A nanobody against the ribosomal silencing factor RsfS

The surface covered by the nanobody ran along one helix of RsfS, the ribosomal silencing factor of a Christensenellaceae bacterium, and continued over the adjoining loop and strand to a short helical turn. It was rich in acidic side chains, with a methionine and a tyrosine offering nonpolar contact. All structures and effects on binding described here were predicted by computation, and none was measured.

Target sequence: MQKNDSSAVIKLAQHLFDRKAQQIELLKVSHLTILTDYLLIASGTNSLHVKALAEYIDSKAMELGFEIRRQEGYNEGRWVVLDYNYFVIHLFHPEDREYYRLDKLWEDGSNNVELYFLGEDKA

Starting nanobody: EVQLVESGGGLVQPGGSLRLSCAASGYTVSDLLVGWYRQAPGKGREFVAAISRLGMTEYADSVKGRFTISRDNSKNTVYLQMNSLRAEDTAVYYCAARSLYSGGPQYWGQGTQVTVSS

Backbone model:
């Protein structure tokens, strides 16, 4: 598998940040499952924003050369899954983010990948 | 199922031009994210250009200013106009497409050979 490191996924996370996605987290999960190596999780502010983020980020993934394996949930804009094999992007409506707690399910205390651009938030 | 057929490849001298076509069937091309990739012998497949559903275009740095991606909805076809061709552009060129609306996998064409040689 080409480019299984975090660098491309971090670029995608930055693209989500630039488009005002909230609660962006990147988790390394290769030690927890064989299904993928990274989970990139973010929220939009409403369903239209979630759909816009999905379209934007998928076009950026294609630009980086990533073939999509599976995608779900785009039409409702509540929980969109974009599966690029060695990483999976999850985009949530804020209510669904709180309900499912996907990041809590997969984090293990040491597998968060630091995202340097989040430290620049002025609150 | 989306089917993609590339055409327009061939042999061309450096500095020349070719236009590649990617004809789609089984889905409306204006609802697809469509990209071109290329693969030279012994190398990995690399991104060349893409056009989004909304018409936004992206290009690899190596082809910016020389290649133009466009879409003709009446012919359900995406084009890659390649100008100022160089030897390093020699590759098999593949069209790929996917749709968030339908879900489903990414679809690939069979490829068309472009050879740039003196």
């Amino acid at each position: 598998m080409q480019k299984n490191d975090s660098s491309a996924v971090i670029k995608l996370a930055q693209h989500l940040f630039d488009r005002k996605a909230q609660q962006i987290e990147l988790l390394k999960v290769s030690h927890l499952t064989i299904l993928t190596d990274y989970l990139l999780i973010a929220s939009g502010t409403n369903s239209l924003h979630v759909k816009a983020l999905a379209e934007y980020i998928d076009s950026k993934a294609m630009e980086l050369g990533f073939e999509i394996r599976r995608q779900e949930g785009y039409n409702e804009g509540r929980w969109v899954v974009l599966d690029y094999n060695y990483f999976v992007i999850h985009l949530f409506h804020p209510e669904d983010r709180e309900y499912y707690r996907l990041d809590k399910l997969w984090e293990d205390g040491s597998n968060n990948v630091e995202l340097y651009f989040l430290g620049e938030d002025k609150a | 199922e989306v089917q993609l057929v590339e055409s327009g490849g061939g042999l061309v001298q450096p500095g020349g031009s070719l236009r590649l076509s990617c004809a789609a069937s089984g889905y409306t091309v204006s609802d697809l994210l469509v990209g071109w990739y290329r693969q030279a012998p012994g190398k990995g497949r690399e991104f060349v250009a893409a056009i989004s559903r909304l018409g936004m275009t992206e290009y690899a740095d190596s082809v910016k200013g020389r290649f133009t991606i466009s879409r003709d909805n009446s012919k359900n076809t995406v084009y890659l106009q390649m100008n100022s061709l160089r030897a390093e552009d020699t590759a098999v060129y593949y069209c790929a497409a996917r749709s968030l609306y339908s879900g489903g996998p990414q679809y690939w064409g069979q490829g068309t050979q472009v050879t740039v040689s003196s």

Residues were numbered sequentially along each chain, without an antibody numbering scheme. Each step mutated the current lead, which was initially the starting nanobody.

The first step combined Y101T and Q106N in CDR3. Y101 had packed on target Y74 and hydrogen-bonded through its backbone to target N75, while Q106 lay against target E67. Carrying both mutations, the nanobody was predicted to be a far weaker binder than the current lead. No reliable pose emerged, and either shortened side chain could have been responsible.

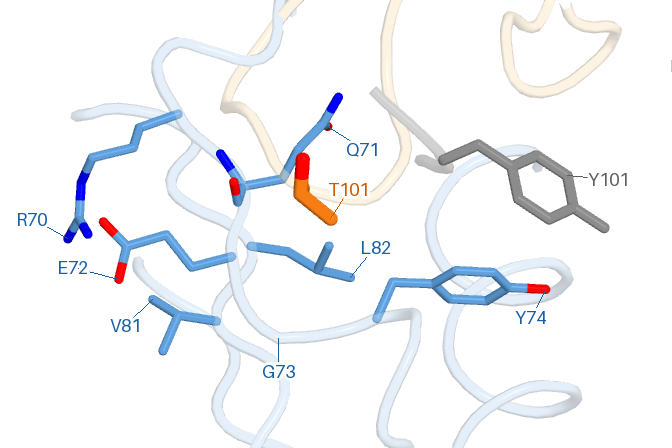
Y101T overlaid on the earlier pose near target Q71, Y74 and L82, with the old side chain gray, the new one orange and target residues blue. Dashes in these pictures mark polar contacts in a single prediction; a bond that most other predictions lack is treated as absent in the text.

R98H replaced a CDR3 arginine that formed a salt bridge with target D58, hydrogen-bonded to the backbone of target D58 and F66, and packed on target M62 and I68. The computed effect on binding was severely detrimental. The variant could not be placed with confidence, plausibly because histidine, shorter and mostly uncharged, could not span those partners.

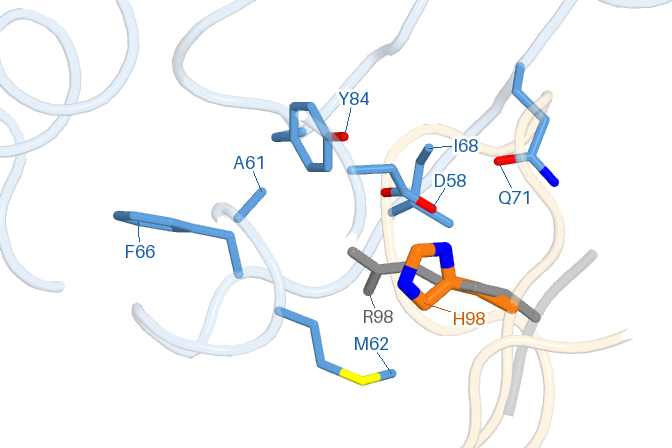
R98H overlaid on the earlier pose, with target D58, M62, F66 and I68.

Next, R53T in CDR2 accompanied L100F in CDR3. R53 had formed a salt bridge with target E55, and L100 had nestled among target A54, E55, D58, Q71 and Y74. The variant's predicted binding fell far short of the current lead's. Its pose was uncertain, and the lost charge and added bulk were both possible causes.

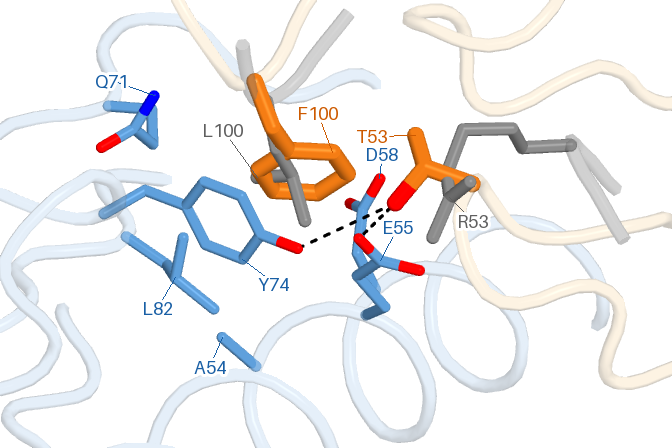
L100F and R53T, with target A54, E55, D58 and Y74.

E58D shortened a CDR2 glutamate that paired with target K60 but also lay against the like-charged target E63. The mutation greatly weakened modelled binding and left no dependable pose. Aspartate may have kept the repulsion while reaching the lysine less easily.

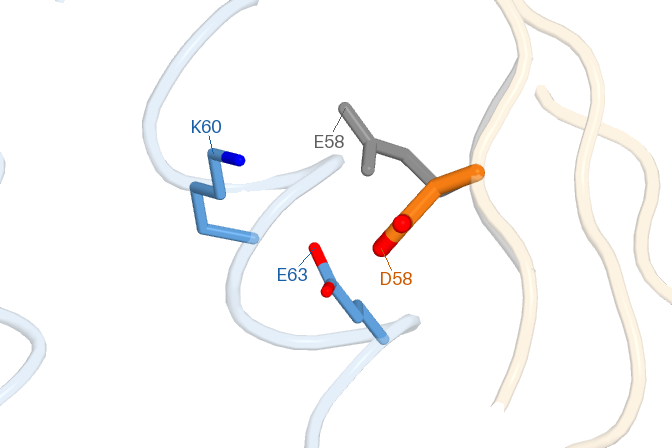
E58D overlaid on the earlier pose, with target K60 and E63.

R98L and G104L together changed the arginine bridging to target D58 and a CDR3 glycine whose backbone hydrogen-bonded to target Q71. In the predictions, this mutant looked like a long step backward. No convincing complex formed. Leucine could not supply arginine's polar bonds and might have crowded the glycine's site, but the two effects were not separated.

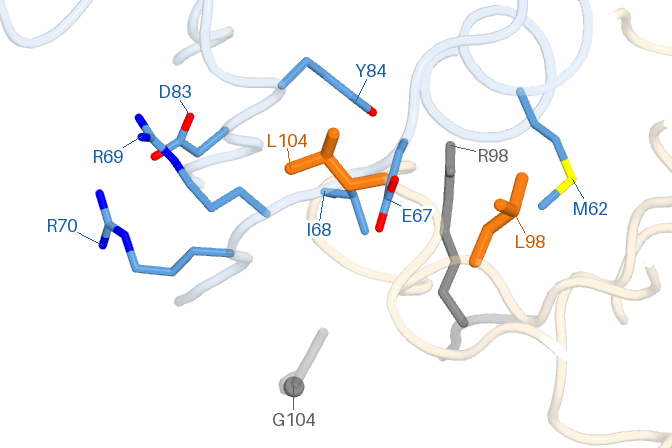
R98L and G104L overlaid on the earlier pose, with target M62, E67, I68 and R69.

L33I in CDR1 was paired with A50V in CDR2. Both original residues touched target M62, and L33 also met target D58 and S59. With these mutations, the nanobody was expected to bind much more weakly. Its position was unresolved; both new side chains branch next to the backbone, and either might have fitted poorly against the helix.

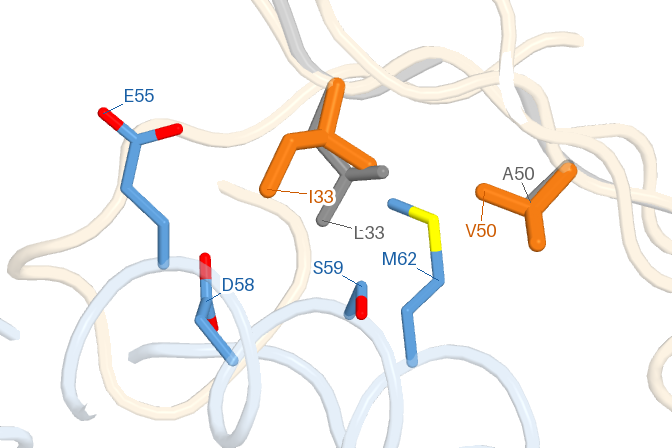
L33I and A50V overlaid on the earlier pose, with target D58, S59 and M62.

L33F and Q106D altered that same helix-facing leucine and the glutamine resting on target E67. Their predicted effect was strongly unfavorable, with no trustworthy pose. A bulky ring against the helix or a new acid beside the target's glutamate could have accounted for it.

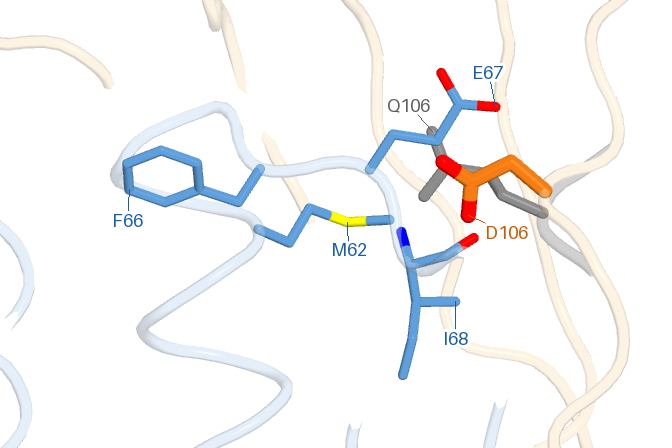
Q106D overlaid on the earlier pose, with target F66, E67 and I68.

Y101F removed only the hydroxyl from the tyrosine contacting target Y74 and N75. The variant's computed binding badly underperformed the current lead's, and no pose was secure. The contacts did not explain this, since the hydrogen bond to target N75 had come from the backbone.

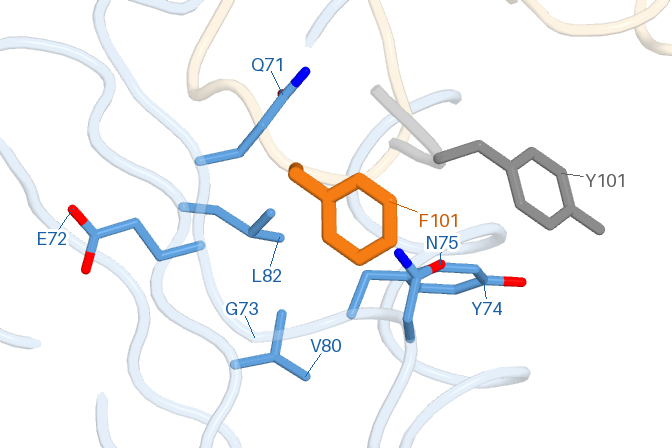
Y101F overlaid on the earlier pose, with target Q71, Y74 and N75.

L100I exchanged the leucine lying between the target's helix and Y74 for its isomer. This sharply weakened predicted binding. The nanobody had no well-defined placement, suggesting that side-chain shape mattered here as well as hydrophobicity.

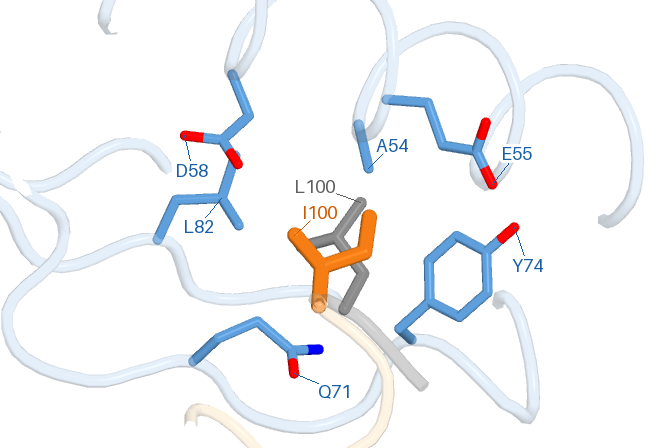
L100I, with target A54, E55, D58, Q71 and Y74.

L33W enlarged the residue on target D58, S59 and M62, while P105G replaced a CDR3 proline that only grazed target I68 and R69. As modelled, the mutant looked like a major setback. No credible pose was found, perhaps because tryptophan crowded the helix or glycine loosened the loop.

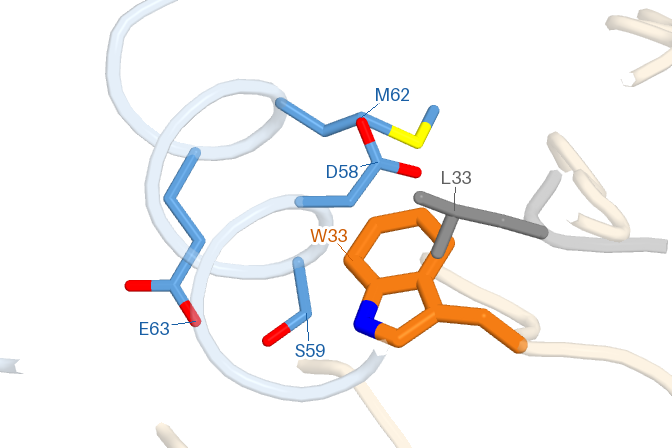
L33W, with target D58, S59, M62 and E63.

V34T placed a hydroxyl on a CDR1 residue that scarcely reached target M62. Carrying it, the nanobody was probably a much weaker binder, according to the prediction. Its pose was unreliable, which so marginal a contact did not explain.

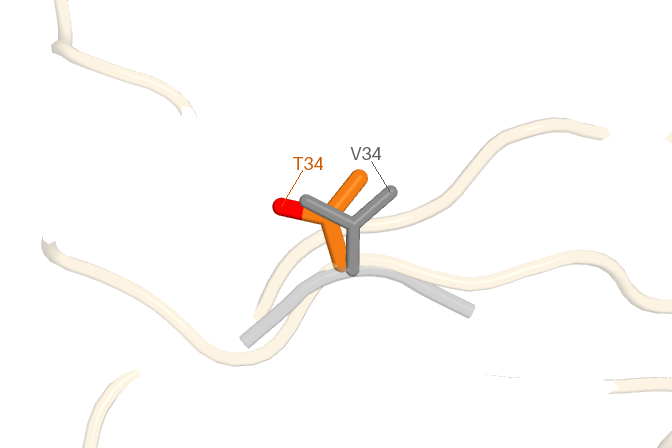
V34T overlaid on the earlier pose, with no target residue near enough to be drawn.

E58N substituted a neutral amide for the glutamate between target K60 and E63. The predicted effect on binding was favorable, and the variant became the current lead. N58 still packed on target E63, although the salt bridge was gone and the binder's Y37 no longer touched target G65. Since the similarly sized aspartate had fared poorly, relief from repulsion was the likely benefit, apparently outweighing the lost salt bridge.

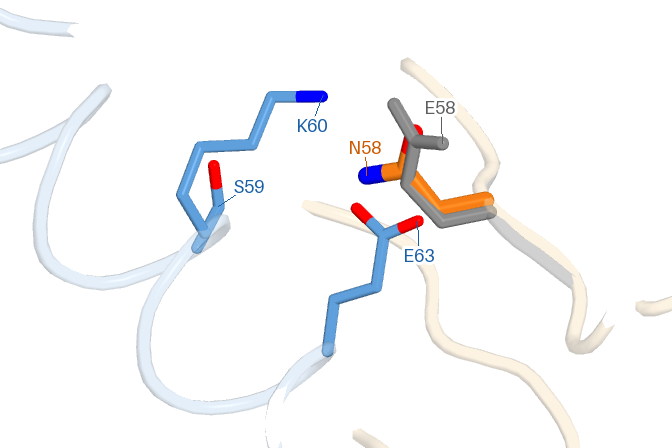
E58N, with target S59, K60 and E63.

On this background, Y101V and G104E changed the tyrosine on target Y74 and N75 and the glycine bonded to target Q71. The variant's expected binding lagged far behind the current lead's. It had no clear pose, possibly through loss of the ring or the addition of an acid near an acidic surface.

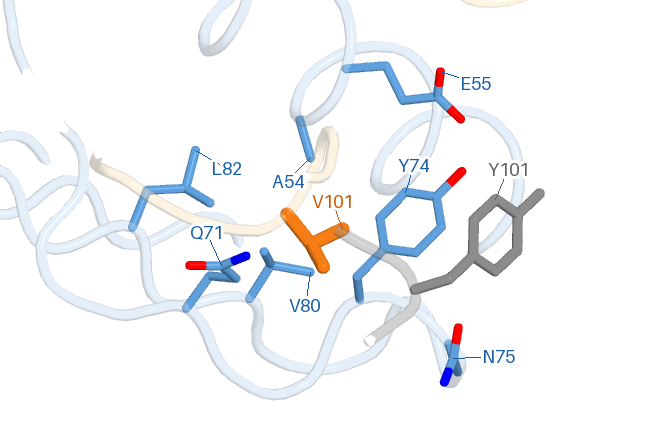
Y101V overlaid on the earlier pose, with target Q71, Y74 and N75.

R98G removed the side chain linking target D58, M62, F66 and I68. It drastically weakened computed binding, and the complex could not be modelled reliably. Together with the histidine result, this suggested that arginine's reach, charge and hydrogen bonds anchored CDR3.

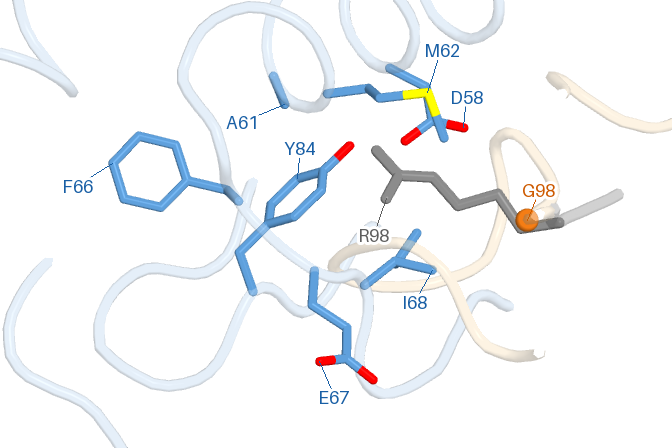
R98G overlaid on the earlier pose, with target D58, M62, F66 and I68.

L33V and L100I changed two leucines that both touched target D58, the first also meeting target M62 and the second target Y74. The mutant looked much worse in the predictions and lacked a settled pose. L100I had already been costly alone, so the contribution of L33V remained unclear.

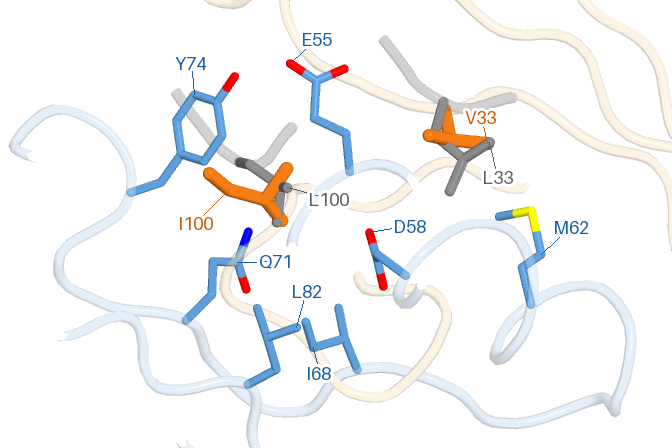
L100I and L33V overlaid on the earlier pose, with target D58, M62 and Y74.

L33V was then combined with Y101A, trimming the residues on target D58, S59 and M62 and on target Y74 and N75, respectively. With this pair, the nanobody was predicted to be a far weaker binder. V33 retained only the contact with target M62, whereas A101 still touched target Y74 and kept its backbone bond to target N75. Reduced packing was a reasonable explanation, though neither mutation was isolated.

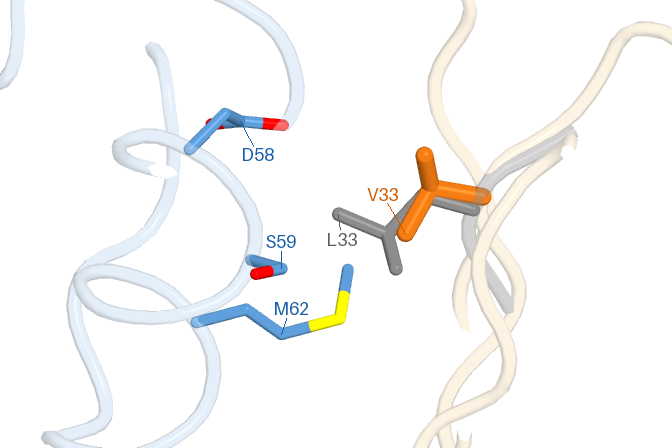
L33V, with target D58, S59 and M62.

L100F, this time alone, replaced the leucine among target A54, E55, D58, Q71 and Y74. Its modelled effect on binding was detrimental. F100 kept all those neighbors, reached target L82 and gained a backbone hydrogen bond to target Q71. The added contacts did not explain the decline; as with isoleucine, the shape may have suited the site less well.

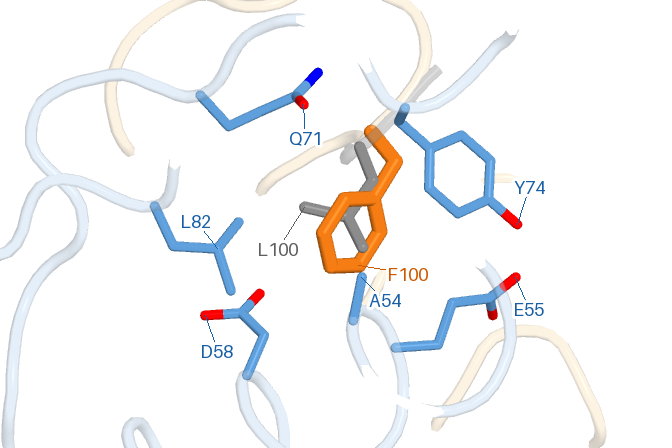
L100F, with target A54, Q71, Y74 and L82.

A50L and M56A both lay in CDR2, where A50 now only brushed target M62 and M56 had no persistent target contact. The variant's predicted binding outperformed the current lead's, and both mutations were kept. L50 packed on target S59, M62 and E63, while A56 made no lasting contact. Elsewhere on the binder, N58 gained a hydrogen bond to target E63 and F47 lost its contact with target M62. Leucine plausibly filled space against the helix, although a contribution from M56A could not be excluded.

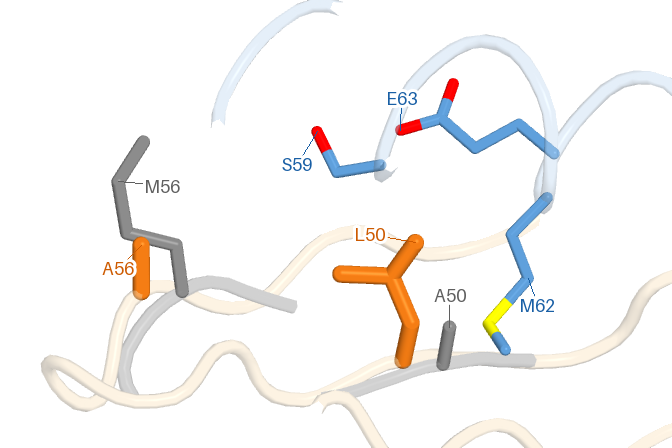
A50L and M56A, with target S59, M62 and E63.

The best design overall thus carried A50L, M56A and E58N. It was predicted to bind far better than the starting nanobody, with moderate confidence in the modelled interface.

Final nanobody: EVQLVESGGGLVQPGGSLRLSCAASGYTVSDLLVGWYRQAPGKGREFVALISRLGATNYADSVKGRFTISRDNSKNTVYLQMNSLRAEDTAVYYCAARSLYSGGPQYWGQGTQVTVSS

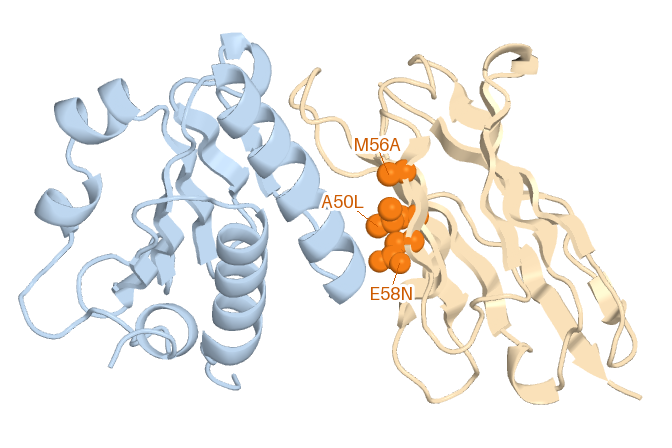
The final complex, with the target pale blue, the binder pale orange and the side chains that differ from the start shown as orange spheres.

Taken together, the predictions favored a binder that surrounded target M62 with nonpolar surface and met the neighboring acids with positive or neutral polar groups. L33, L50 and the framework residue Y37 covered the methionine, with Y37 also hydrogen-bonding to its backbone. R98 paired with target D58 and R53 with target E55, while N58 and the framework residue W108 hydrogen-bonded to target E63 and E67, respectively. Toward target Y74 and N75, the preferred binder residues were leucine at 100 and tyrosine at 101.

The predictions argued against an acid at binder position 58, loss of the arginine at 98, isoleucine or phenylalanine at 100, phenylalanine at 101 and threonine at 34. They also supported retaining L33, R53, G104, P105 and Q106, though less firmly, because these were only ever changed in pairs.